Student: The target is a BON domain-containing protein from Burkholderiaceae.

Target sequence: MSTAKSASQVPTSKSADRALQKRVRAALTKAKDVTASNITVRAHGGAVILEGSVPDQDDIDKAAAVAKGVSGVTSVKNVLTVRSPGQ

Starting nanobody: QVQLQESGGGLVQAGGSLRLSCAASGTLPRNNYMGWYRQAPGKERELVASISTGGRTIYADSVKGRFTISRDNAKNTVYLQMNSLKPEDTAVYYCAVDLRTGGGGTLIEFYWGQGTQVTVSS

Predicted structure:
């Protein structure tokens, strides 16, 4: 009855999502023109969400461009804001 | 829908130059990015260079000083001048356009070209 094809013996979207998140974060860190320390990456399937803040407007677009290039990313939802200390 | 037409790839010796072009058809939002990504065998696709309608550029560290991106907004065409080519620049180069509009939280889908092969022999 419960057979291998209906059992939870293979990691599902959560494991794949975590792997994609790590690869996108690695790409953001490798891109020296992007300040990634306050960026949170979330993934669901191929859809990536960038949350948090960056020091200026240019970093918003740079982060999305870097994330877009990572294998497996099919869309980017850019929720980043510019953090202006004291504002 | 946006369609992308790429040209300019080929085989070149190390130290040589190539110029890639990519024209977008259809209507683009006022604020967009056009650019180039590349994928070498066994590697992730990576950003090479991107340029906004306002002229703001983004370059990968590995190509700074050697590659120059530019665009003609009237023709919706992006160009990549690649100088001082190295064997590690060998890859399929993809044109891309990001139709980013409005403020944060917008889900942005990408349009990609078919890719053009650049091969740099030593």
């Amino acid at each position: 009855m419960s057979t291998a094809k209906s059992a939870s013996q293979v990691p599902t979207s959560k494991s794949a999502d975590r792997a994609l998140q790590k690869r996108v974060r690695a790409a953001l860190t490798k891109a020296k023109d992007v300040t990634a320390s306050n960026i949170t990456v979330r993934a669901h399937g191929g859809a990536v969400i960038l949350e948090g803040s960056v020091p200026d407007q240019d970093d918003i677009d740079k982060a999305a461009a870097v994330a877009k290039g990572v294998s497996g990313v099919t869309s980017v939802k850019n929720v980043l804001t510019v953090r202006s200390p004291g504002q | 829908q946006v369609q992308l037409q790429e040209s300019g790839g080929g085989l070149v010796q190390a130290g040589g130059s190539l110029r890639l072009s990519c024209a977008a058809s259809g209507t683009l939002p006022r604020n967009n990015y056009m650019g180039w990504y590349r994928q070498a065998p066994g590697k992730e696709r990576e950003l090479v260079a991107s340029i906004s309608t306002g002229g703001r550029t983004i370059y990968a560290d590995s190509v700074k000083g050697r590659f120059t991106i530019s665009r003609d907004n009237a023709k919706n065409t992006v160009y990549l001048q690649m100088n001082s080519l190295k064997p590690e620049d060998t890859a399929v180069y993809y044109c891309a356009v990001d139709l980013r509009t409005g403020g944060g939280g917008t889900l942005i889908e990408f349009y990609w070209g078919q890719g053009t092969q650049v091969t740099v022999s030593s």

Tutor: All structures and binding effects discussed here are computed predictions, and none is a measurement.

Student: Numbering sequentially along each chain, what does F110P do to the nanobody?

Tutor: Predicted binding is sharply reduced. In the starting design, Phe110 of the CDR3 loop rests against the target's Lys68, Thr74 and Ser75. With proline there, no reliable bound arrangement emerges. Proline removes the aromatic ring and restricts the backbone, and either could be responsible. The starting design remains the best so far.

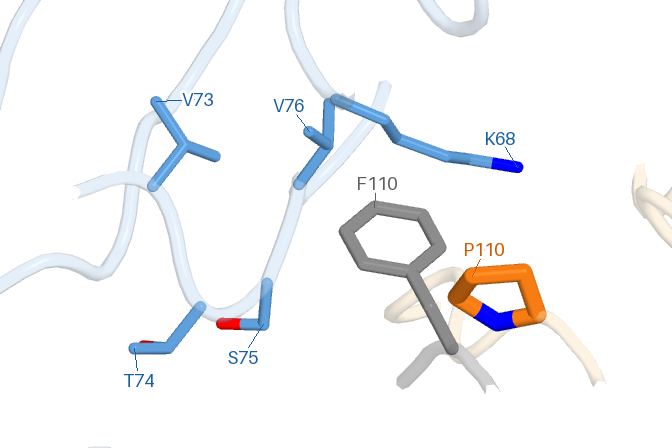
F110P beside Lys68 and Val73 to Val76, with the old side chain in gray, the new one in orange and target residues in blue. The close-ups each come from a single predicted structure, whose polar contacts are dashed; the text counts only contacts that most of the models share.

Student: What about A96S?

Tutor: It is computed to be strongly favorable. Ala96, at the base of CDR3, only grazes Lys68 on the target's helix, whereas serine forms a hydrogen bond to it. The hydroxyl probably gives the lysine a polar partner while adding very little bulk. This becomes the best design so far, and Ser96 is carried forward.

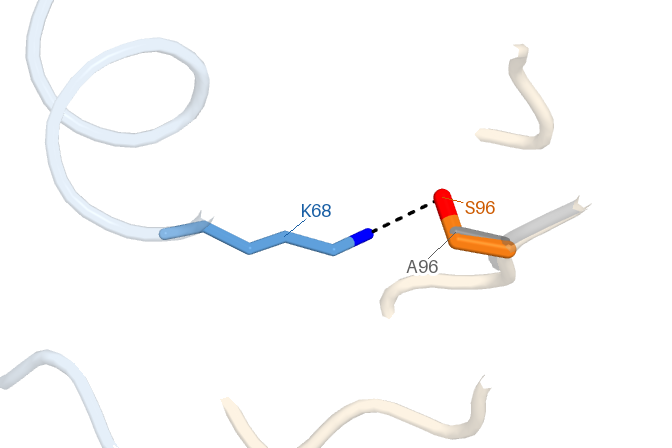
A96S with the target's Lys68.

Student: How does G102L+Y111D compare with that?

Tutor: Predicted binding is essentially unchanged. Both positions are in CDR3. The backbone of Gly102 hydrogen-bonds to the target's Asp61 and Asn78, but leucine makes no lasting contact, and position 111 has none with either residue. The nanobody also loses the Ser96 hydrogen bond and Asp98 packing at target Lys68, and the Gly104 backbone bond to target Asn78. The contacts do not explain why these losses cost so little. Neither mutation is kept.

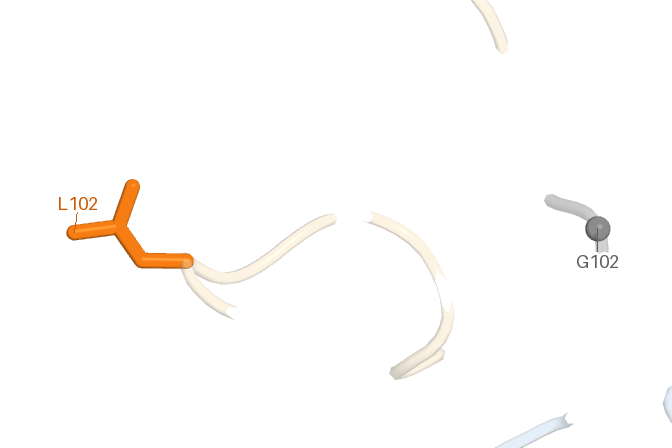
G102L, with the old binder laid onto the new pose and no target residue near enough to draw.

Student: And G103S+E109Y, also in CDR3?

Tutor: Predicted affinity increases. Gly103 brushes the target's Ile60, Asn78 and Leu80, while serine has no steady contact. Glu109 has no steady partner either, but tyrosine lies against Ser75 on the target's strand. Elsewhere, the nanobody's Arg100 gains a salt bridge to target Asp61, and its Thr106 packs against target Val79. Backbone hydrogen bonds from Gly102 to target Asp61 and from Gly104 to target Asn78 and Leu80 disappear. The loop seems to settle differently, though neither mutation can be credited alone. Both join the best design so far.

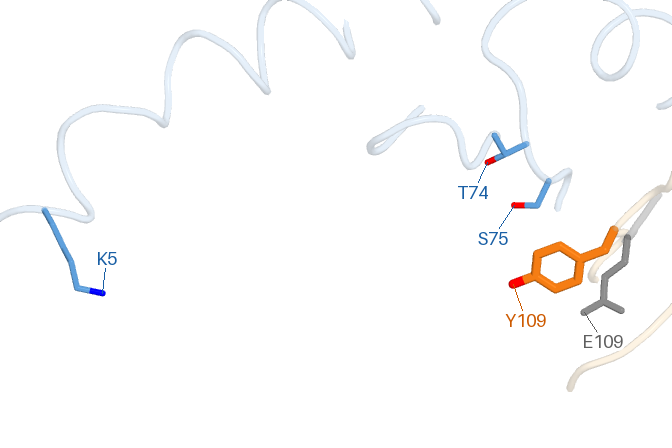
E109Y with the target's Lys5, Thr74 and Ser75.

Student: What happens with R30S in CDR1?

Tutor: The predicted effect is neutral. Neither arginine nor serine holds a contact with the target here, so this charge appears dispensable. A salt bridge appears between the nanobody's framework Asp61 and the target's Lys62, without a net benefit. Arg30 stays.

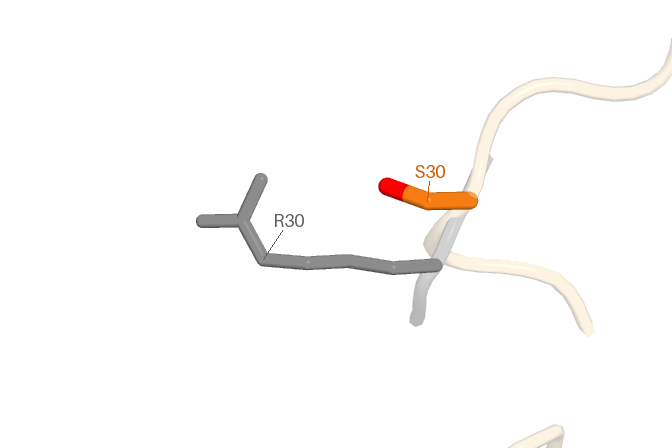
R30S, with no target residue close enough to be drawn.

Student: What does S96A+Y109E give?

Tutor: Predicted binding is reduced. These mutations restore two starting residues while leaving Ser103 in place. Alanine cannot make the hydrogen bond to the target's Lys68, and glutamate only skims target Ser75, where tyrosine packs. Also gone are the contacts of the nanobody's Arg100 with target Asp61, Thr106 with Val79, and Trp112 with Lys68. The decline fits the earlier gain from Ser96, but the share of each mutation is unknown. Ser96 and Tyr109 are retained.

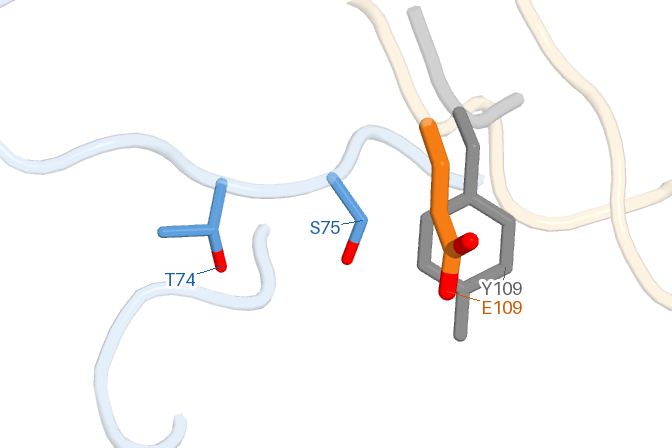
Y109E with the target's Thr74 and Ser75.

Student: How does P29S fare?

Tutor: It is computed to be unfavorable. Position 29 in CDR1 has no steady contact with the target as proline or as serine, so the contacts offer no explanation. Proline's rigidity may help hold the loop in shape, but that is conjecture. Pro29 stays.

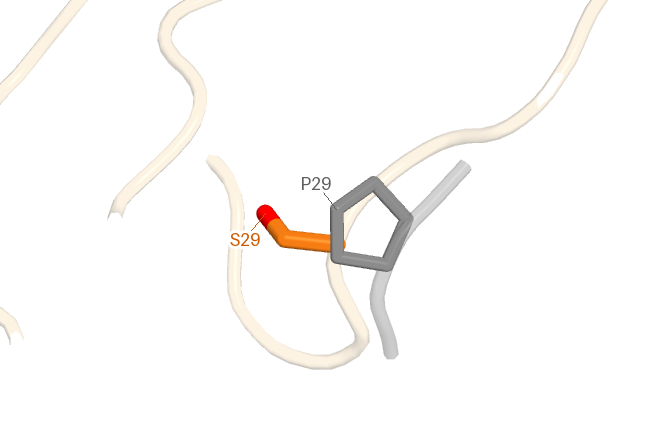
P29S, with no target residue within drawing range.

Student: What comes of T106W?

Tutor: Predicted affinity decreases. Thr106 in CDR3 makes a backbone hydrogen bond with the target's Asn78 and sits against Asn78 and Val79. Tryptophan keeps the backbone bond but loses the packing. Its large ring system probably fits poorly at this end of the target's strand, so threonine is kept.

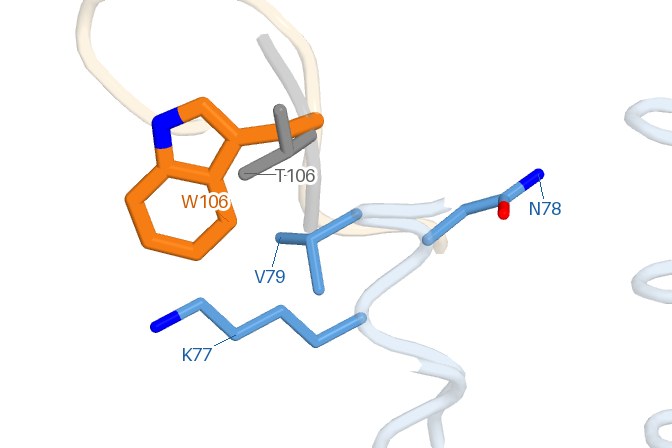
T106W with the target's Lys77, Asn78 and Val79.

Student: And Y59F+F110L?

Tutor: The predicted effect is strongly negative. Tyr59 in CDR2 has a marginal contact with the target's Asp33, which phenylalanine lacks. Leu110 touches the same target residues as Phe110 does in the best design so far: Lys68, Val73, Thr74 and Ser75. The nanobody's Thr106 also comes away from target Val79. These differences hardly explain so large a drop. A branched leucine may fill the site less well than a flat ring, but this pair does not isolate that. Both mutations are dropped.

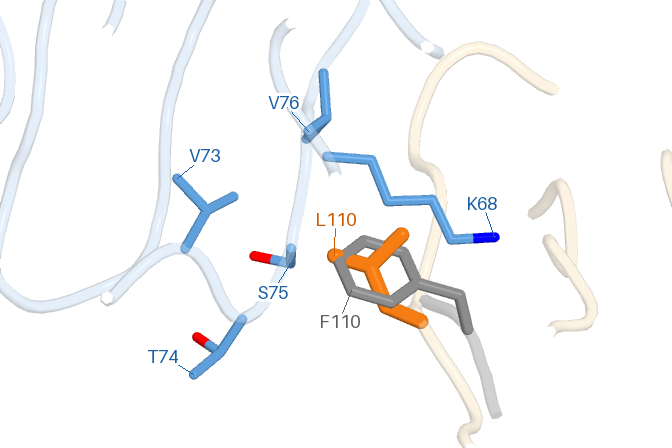
F110L with the target's Lys68 and Val73 to Val76.

Student: What about reversing a charge with R56D?

Tutor: Predicted binding stays about the same. Arg56 in CDR2 forms salt bridges with Asp58 and Asp61 on the target's helix, and aspartate makes no steady contact. One might expect a penalty near that acidic patch, but exposed salt bridges often contribute little because water competes for the charges, which may apply here. With nothing gained, Arg56 remains.

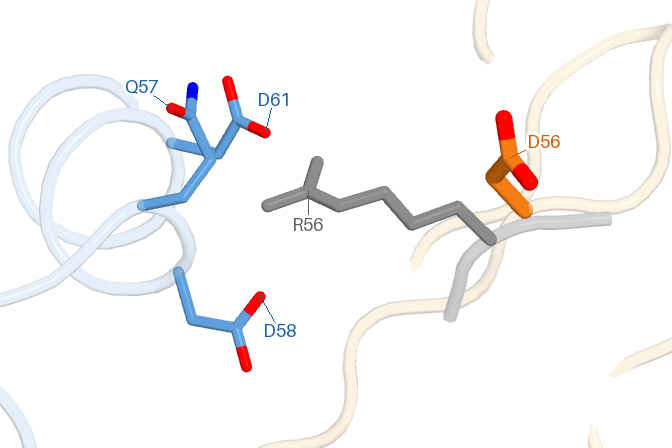
R56D with the target's Gln57, Asp58 and Asp61.

Student: What does Y109H do?

Tutor: Its predicted effect is negligible. Tyrosine packs against the target's Ser75, while histidine only lightly touches Thr74 and Ser75. Close packing by the tyrosine therefore seems inessential, and a smaller polar ring serves about as well. The best design so far keeps Tyr109.

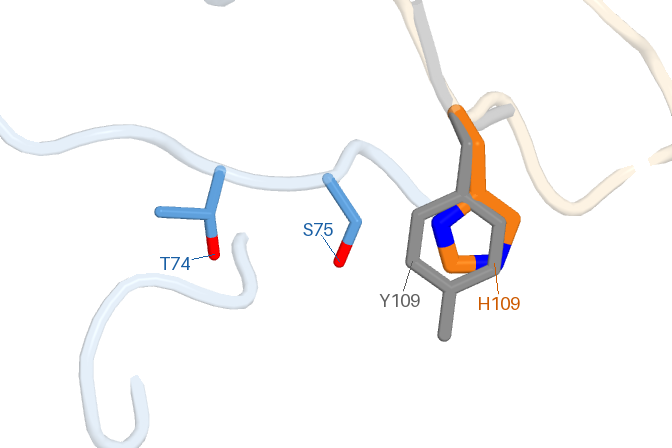
Y109H with the target's Thr74 and Ser75.

Student: And L99F?

Tutor: Predicted affinity holds level. Although position 99 is in CDR3, neither leucine nor phenylalanine engages the target steadily. The extra hydrophobic surface apparently finds nothing to cover, and Leu99 stays.

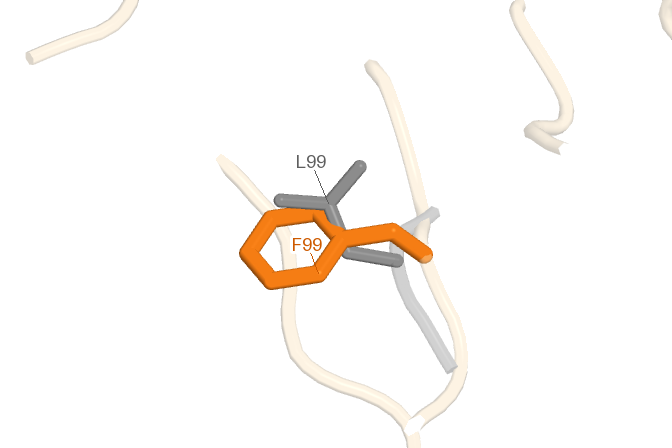
L99F, with no target residue near enough to show.

Student: How about its neighbor, with D98W?

Tutor: That mutation is computed to be unfavorable. Asp98 both packs against the target's Lys68 and forms a salt bridge with it, whereas tryptophan only packs. Further along CDR3, Leu107 trades its contact with target Lys77 for one with Ala64 and a backbone bond to Val76. The nanobody's Thr106 loses its backbone bond to target Asn78 and its contact with Val79. The cost may come from the missing charge, from bulk displacing the loop, or from both. Asp98 is retained.

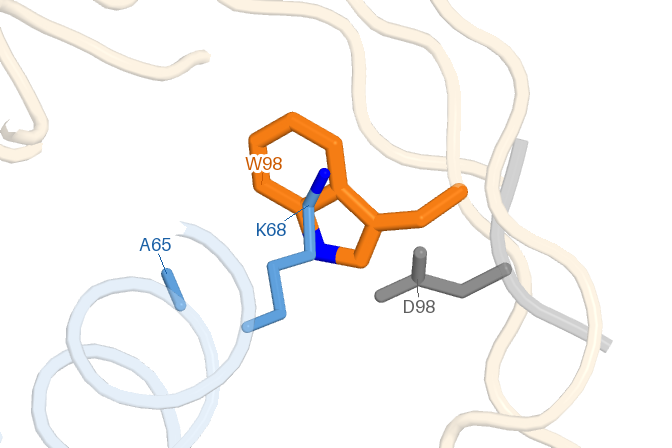
D98W with the target's Ala65 and Lys68.

Student: What is the result of Y33T?

Tutor: Predicted binding is improved. Tyr33 in CDR1 hydrogen-bonds to the target's Asp61 in the starting design, but in the best design so far it merely grazes that residue. Threonine has no steady contact, so no new interaction explains the gain. Perhaps removing a large ring that contributes little leaves more room for neighboring loops. Thr33 is carried forward into the new best design so far.

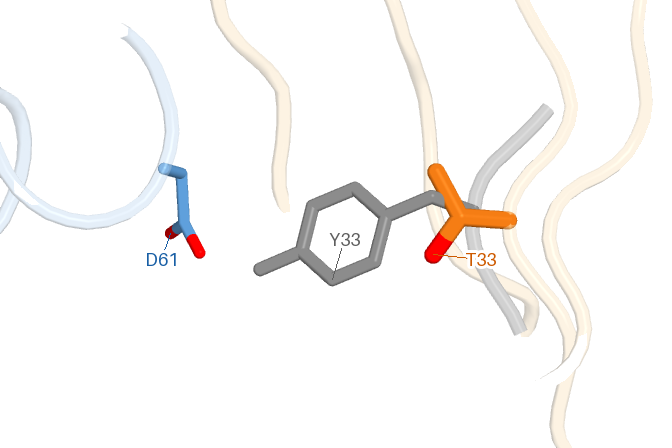
Y33T with the target's Asp61.

Student: What does S96G do on that background?

Tutor: The predicted effect is negative. Serine's hydrogen bond to the target's Lys68 gives way to a faint contact from glycine. Glycine and alanine both lack the hydroxyl and both fare worse than serine, which supports the inference that this polar group is what helps. Ser96 stays.

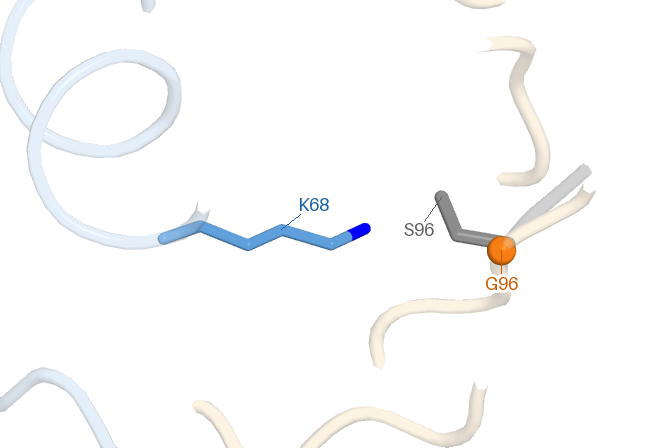
S96G with the target's Lys68.

Student: What about L107H+F110L?

Tutor: Predicted affinity decreases steeply. His107 lies against the target's Lys77, as leucine does. Leu110 keeps the contacts with target Lys68, Val73 and Thr74, loses Ser75, and adds a backbone hydrogen bond to Thr74. Farther away, the nanobody's Tyr37 comes off target Ala65, its Ile58 comes off target Lys62, and its Asp61 loses a backbone hydrogen bond to target Asp33. Both designs containing F110L fall far behind, which casts suspicion on losing the ring, although each includes another mutation. Neither change is kept.

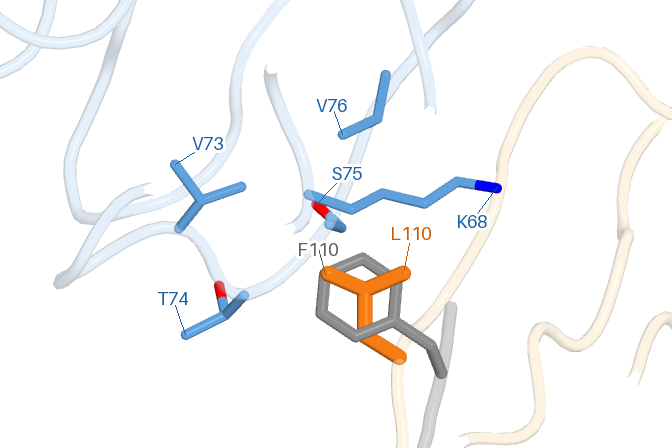
F110L, from the L107H+F110L design, with the target's Lys68 and Val73 to Val76.

Student: And Y59P+T106S?

Tutor: Predicted binding is effectively unchanged. Tyr59 here just brushes the target's Lys62, and proline has no steady contact. Ser106 preserves the backbone bond to target Asn78 but gives up the packing on Val79. That packing thus looks dispensable, so tryptophan's penalty at position 106 more likely reflects its size. Tolerance of proline at 59 also hints that F110L is the costly part of Y59F+F110L. Neither mutation is adopted.

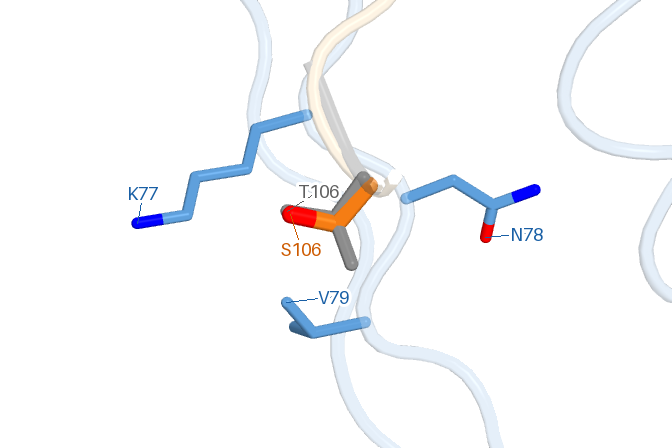
T106S with the target's Lys77, Asn78 and Val79.

Student: Which design comes out best overall?

Tutor: The one carrying Y33T+A96S+G103S+E109Y. Its predicted binding is greatly improved over the start, and its interface is modelled with confidence.

Final sequence: QVQLQESGGGLVQAGGSLRLSCAASGTLPRNNTMGWYRQAPGKERELVASISTGGRTIYADSVKGRFTISRDNAKNTVYLQMNSLKPEDTAVYYCSVDLRTGSGGTLIYFYWGQGTQVTVSS

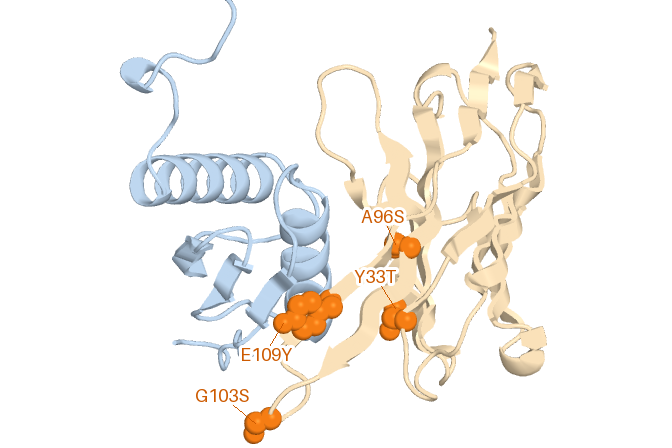
The whole final complex, with the target in pale blue, the binder in pale orange and side chains that differ from the start as orange spheres.

Student: So what does this target want from a binder?

Tutor: The predictions favor a binder that surrounds the target's Lys68. The nanobody does so with a small hydroxyl side chain at 96, an acidic one at 98, and aromatic rings at 110 and framework positions 37 and 112. The framework also covers target Ala65 and Gly69, and its Glu44 pairs with target Arg23, though these framework residues are not varied.

Along the target's strand, the favored designs make backbone hydrogen bonds from nanobody positions 106 and 108 to Asn78 and Val76, with Leu107 against target Lys77. A small side chain suits 106, and tyrosine or histidine serves at 109. The nanobody's Arg56 and Arg100 meet the acidic part of the target's helix, but Arg56 is replaceable. In CDR1, threonine is preferred to tyrosine at 33, and proline to serine at 29.

The predictions argue against removing the hydroxyl at 96, placing tryptophan at 98 or 106, and putting proline, or probably leucine, in place of Phe110.